Student: The target is a YolD-like family protein from Hymenobacteraceae: METSHLHPHLVDKEDIPQLKFAHEDVLTDKIEKVKRLHDLKWAAHLGNEYHGKVNILFQTETGDVKRVETTIWAYDQDFVTLKSGTVMPVRCIISIEHI

The starting binder is a nanobody, numbered sequentially along its chain: QVQLQESGGGLVQAGGSLRLSCKASGITFSNSRVTWYRQAPGKERELVALIFSSGFTFTVDSVKGRFTISRDNVQNTVYLEMNNLKPEDTAVYYCNAVESRTMEDYWGQGTQVTVSS

Where do they meet?

Tutor: Mostly on target strands carrying W73, A74, Y75, F79, T81 and G85 to P89, with the D76 to D78 loop and helical R91 nearby. All structures and binding changes here come from computation, not experiment.

Student: Taking each binder variant against the working design, the best so far, what does V98->T do in CDR3?

Tutor: It gives a predicted loss. Valine lies against target F79 and V87, while threonine keeps only F79. A hydroxyl probably suits this greasy patch less than a methyl.

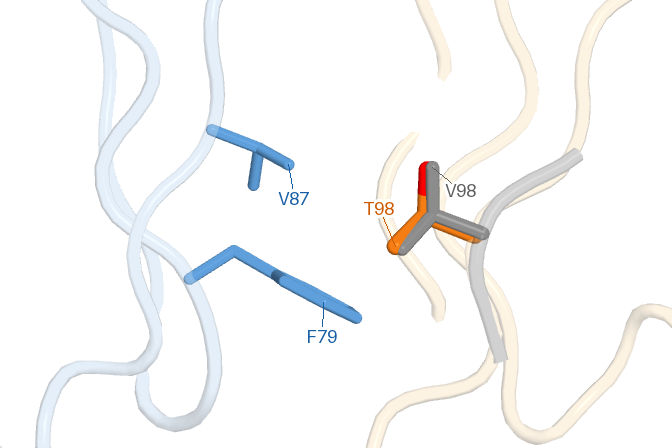
V98->T beside target F79 and V87, with the old side chain gray, the new orange and target residues blue, as in every close-up. Throughout, dashed lines are the polar contacts of just the one model drawn; the text counts only contacts that most of the models share.

Student: And R33->I in CDR1 with F58->V in CDR2?

Tutor: The pair is predicted to be damaging. Isoleucine retains arginine's contact with target F79 and V87, but not its hydrogen bonds to T81 and the G85 backbone. Valine leaves target W73 and only grazes A74. Binder Y37 also loses its bond to G85, so blame is hard to assign.

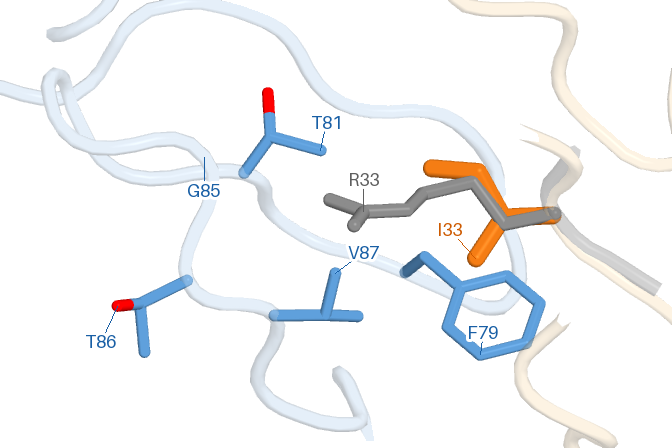
R33->I with target F79, T81, G85 and V87.

Student: What about R33->E?

Tutor: A large predicted loss. Glutamate still reaches target F79, V87 and T81, but cannot donate a hydrogen bond to the G85 backbone. Binder V98 and R101 lose contacts too. Arginine's reach and donor groups seem to matter.

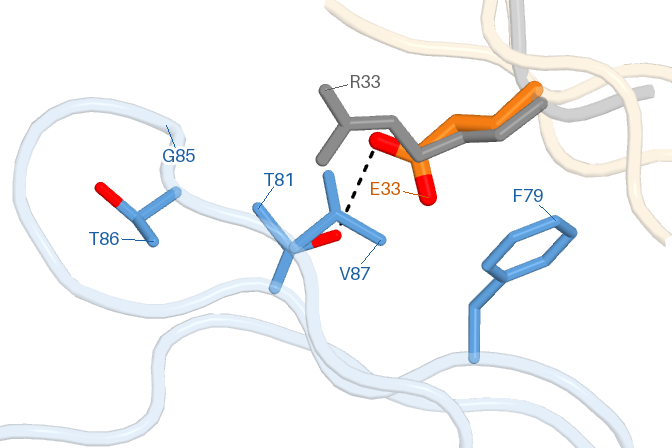
R33->E with target F79, T81, G85 and V87.

Student: How about F52->M in CDR2 with M103->L in CDR3?

Tutor: They are predicted to be very damaging, with no reliable placement of the binder. F52 normally covers target A74, Y75, D76 and F79, and M103 covers F79, V87, M88 and P89. Either mutation could upset the fit.

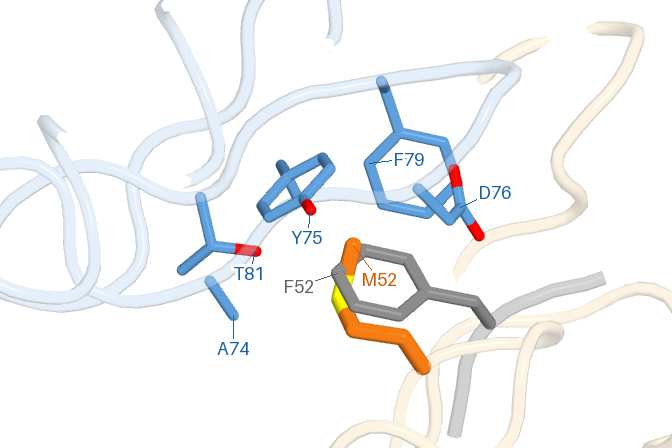
F52->M with target A74, Y75, D76 and F79.

Student: And S54->L with F58->W, both in CDR2?

Tutor: The result is a predicted loss. Tryptophan keeps target W73 and A74, adding hydrogen bonds to N48 and the W73 backbone. Leucine, though, trades serine's bonds to target D76 for contact with Q77. That may outweigh the additions, but the effects aren't separated.

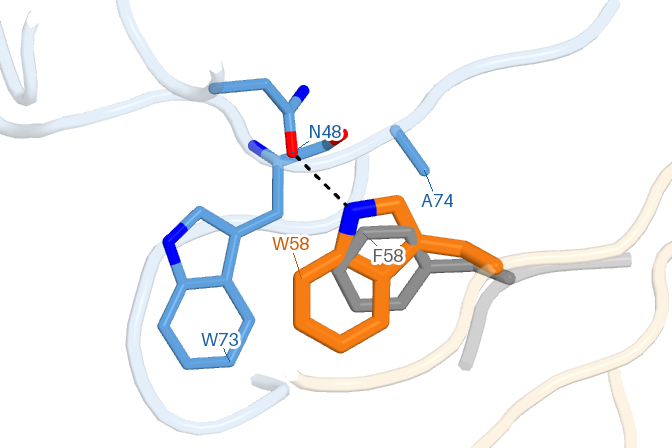
F58->W with target N48, W73 and A74.

Student: What does F56->L do in CDR2?

Tutor: It brings a predicted gain and joins the working design. Phenylalanine only skims target Y75 and D76, whereas leucine settles against D76, perhaps because it is smaller.

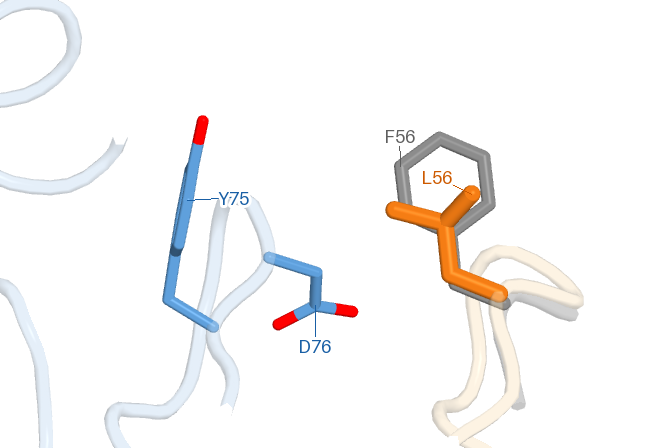
F56->L with target Y75 and D76.

Student: What about F58->V with M103->W?

Tutor: The predicted loss is large, and the binder's position becomes uncertain. One mutation removes the ring beside target W73, and the other adds bulk near F79 and P89. Either could be responsible.

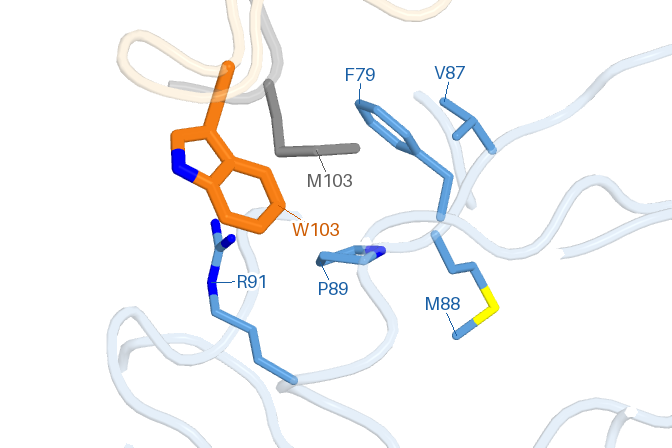
M103->W, overlaid on the earlier pose, with target F79, V87, M88 and P89.

Student: And S54->Y with F58->Y?

Tutor: That is predicted to be severely damaging, without a dependable pose. A bulky ring replaces the serine bonded to target D76, and a hydroxyl is added near W73. Their separate effects are unknown.

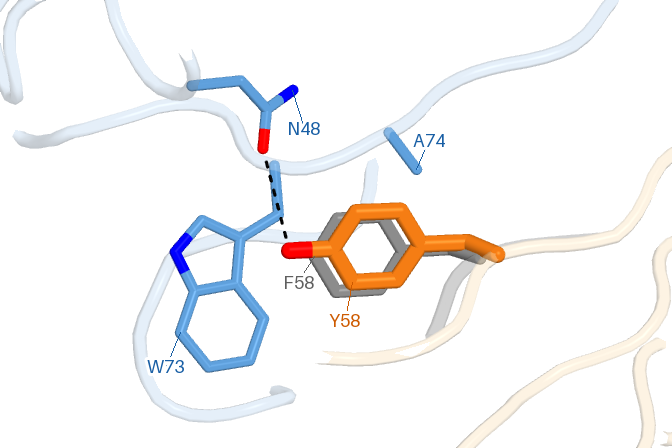
F58->Y with target N48, W73 and A74.

Student: How do R33->N and F52->W fare?

Tutor: They bring a large predicted loss and no trustworthy pose. Asparagine may be too short to reach target G85, or tryptophan too large beside F79.

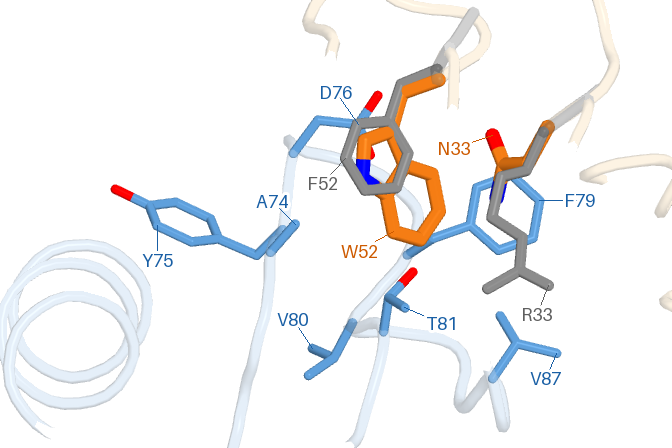
F52->W and R33->N, overlaid on the earlier pose, with target A74 to D76, F79, T81 and V87.

Student: What about V98->I?

Tutor: It is predicted to be very damaging. Isoleucine still meets target F79 and V87, though binder M103 loses M88. The extra carbon may crowd its neighbor, but the contacts hardly explain so large a drop.

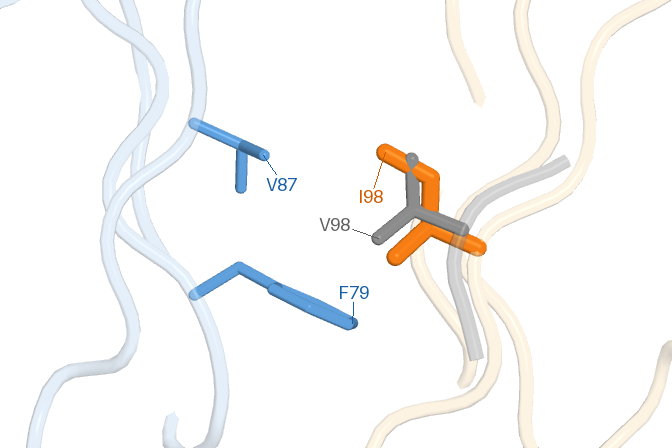
V98->I with target F79 and V87.

Student: And F52->Y with S54->L?

Tutor: Together they give a large predicted loss. Tyrosine keeps the ring's contacts and adds hydrogen bonds to target T81 and the A74 and Y75 backbone. But leucine gives up the bonding to target D76, binder S53 switches from D78 to Q77, and binder L56 leaves D76. Extra hydrogen bonds don't guarantee improvement.

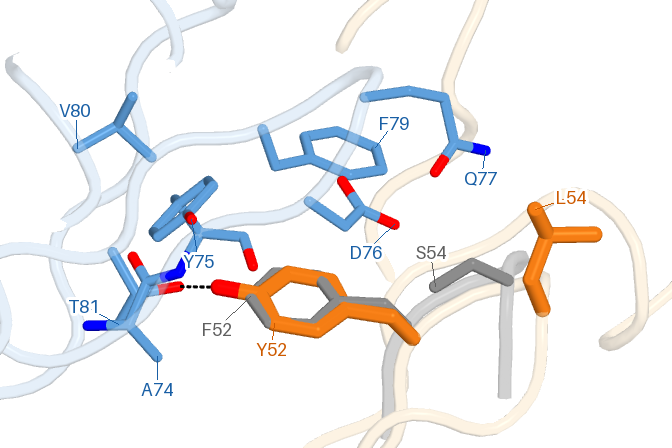
F52->Y and S54->L with target A74 to Q77, F79 and T81.

Student: What does M103->I do?

Tutor: The prediction is a large loss. Isoleucine holds target F79 and P89 but misses V87 and M88, and binder R33 also loses V87. Methionine's long, flexible chain probably follows this surface better.

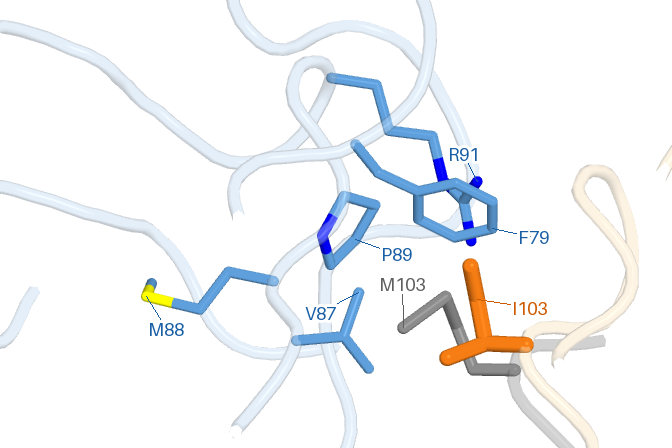
M103->I with target F79, V87, M88 and P89.

Student: How about L50->H in CDR2 with D105->Q in CDR3?

Tutor: They are predicted to be advantageous, and both enter the working design. Histidine keeps leucine's contact with target T81 and adds a hydrogen bond to it. Glutamine brushes target V87, where aspartate had no stable partner, while binder L56 slips off D76. The new bond is a plausible cause, but neither mutation appears alone.

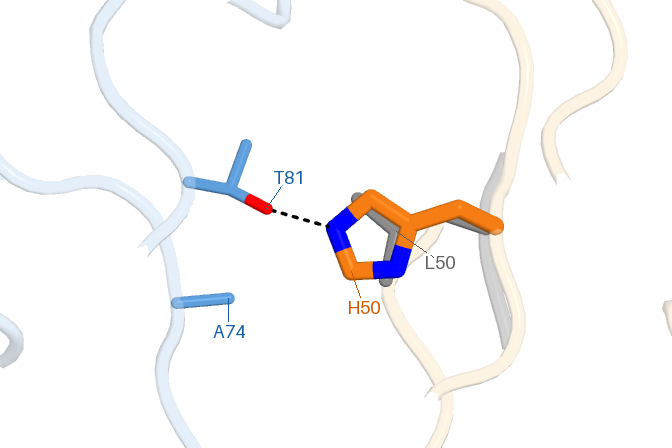
L50->H with target A74 and T81.

Student: And S53->Y in CDR2?

Tutor: It is predicted to be highly damaging. Serine hydrogen-bonds to target D78, whereas tyrosine only skims D76 to D78, and binder S54 loses its backbone bond to D76. The ring seems too big to nestle against this loop.

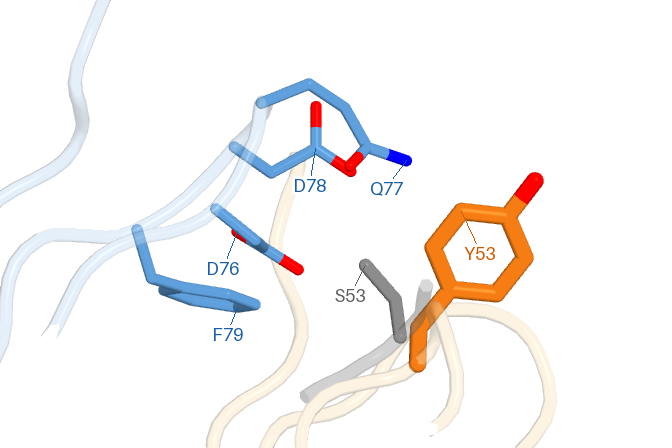
S53->Y with target D76, Q77 and D78.

Student: What about M103->W alone?

Tutor: A large predicted loss, with the pose unresolved. So this mutation needs no partner to do harm, possibly because a rigid double ring cannot fit between target F79 and P89.

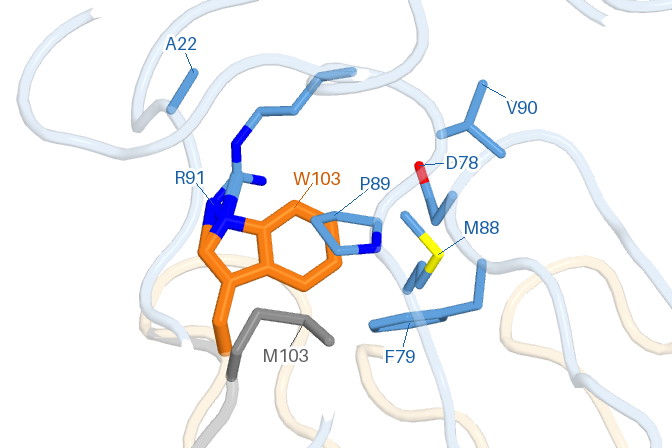
M103->W with target F79, M88, P89 and R91.

Student: And S54->Q?

Tutor: The predicted loss is again large, and the placement unreliable. Serine bonds to target D76 through both side chain and backbone. Glutamine is polar too, so size may be the problem, consistent with the leucine and tyrosine variants.

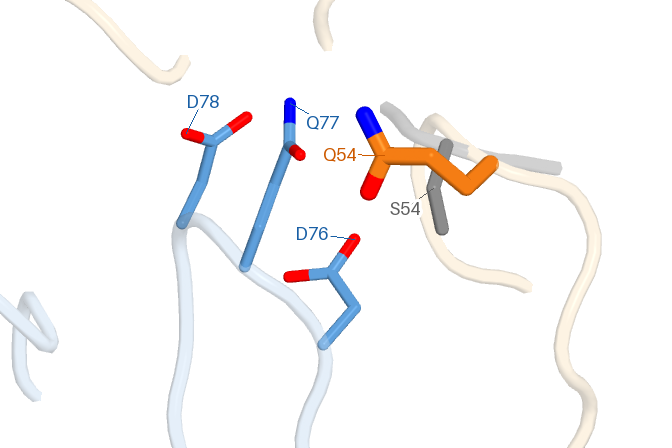
S54->Q with target D76, Q77 and D78.

Student: What does F58->M do?

Tutor: It is predicted to be very damaging, leaving no convincing pose. Methionine is hydrophobic, but may lack the flat face that phenylalanine lays against target W73 and A74.

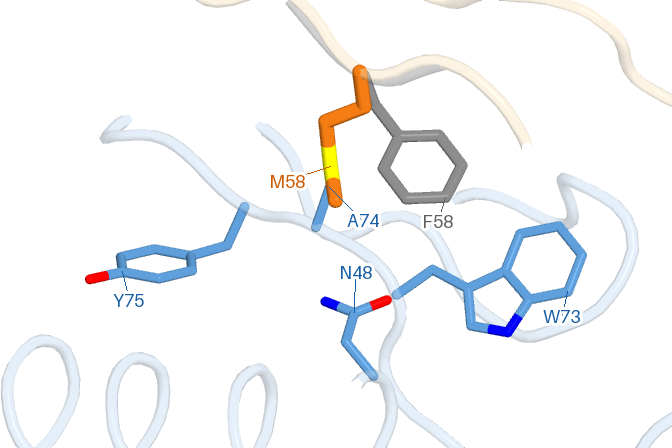
F58->M, overlaid on the earlier pose, with target N48, W73, A74 and Y75.

Student: And S100->K in CDR3?

Tutor: That yields a predicted gain and is kept. Lysine preserves serine's contacts with target D78 and F79 and its backbone bond to R91. It also forms a salt bridge with D78, the likely source of the gain.

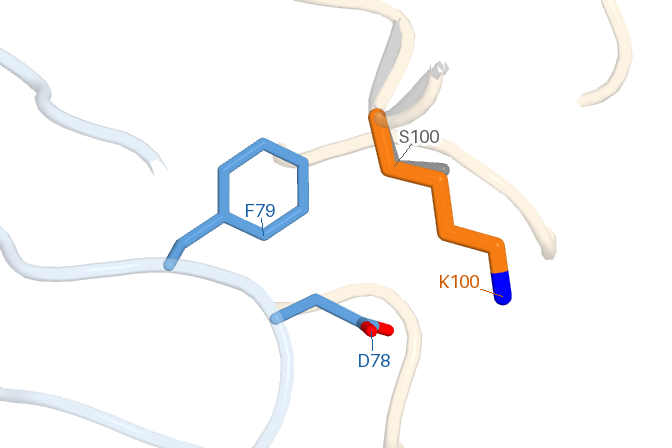
S100->K with target D78 and F79.

Student: Which design comes out best?

Tutor: The one carrying L50->H, F56->L, S100->K and D105->Q: QVQLQESGGGLVQAGGSLRLSCKASGITFSNSRVTWYRQAPGKERELVAHIFSSGLTFTVDSVKGRFTISRDNVQNTVYLEMNNLKPEDTAVYYCNAVEKRTMEQYWGQGTQVTVSS

Its predicted gain over the start is large, and its modelled interface is confident, including a salt bridge from binder E104 to target K20.

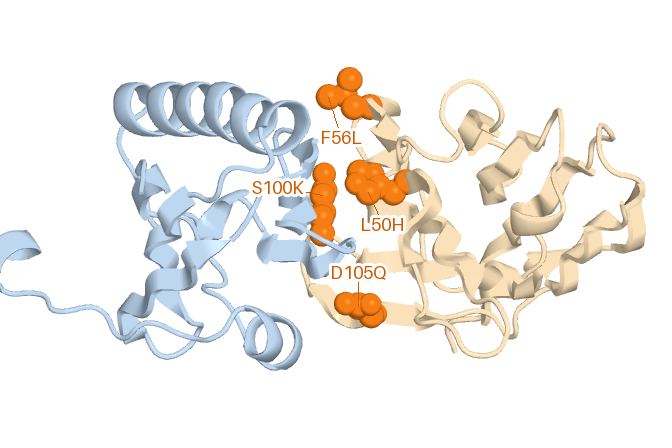
The final complex, with the target pale blue, the binder pale orange and the mutated side chains as orange spheres.

Student: So what does this target want from a binder?

Tutor: The predictions favor closely fitted hydrophobic side chains: V98 and flexible M103 on the target patch around F79 and V87, with phenylalanines at binder 52 and 58 covering W73 to D76. Binder R33 supplies a long hydrogen-bond donor for target T81 and G85, and H50 appears to suit T81. At the target's acidic loop, they favor small serines at binder 53 and 54, leucine over phenylalanine at 56, and a positive charge at 100.

They argue against bulk at binder 53 and 54, an acid at 33, losing the ring at 58, and even modest reshaping at 98 or 103.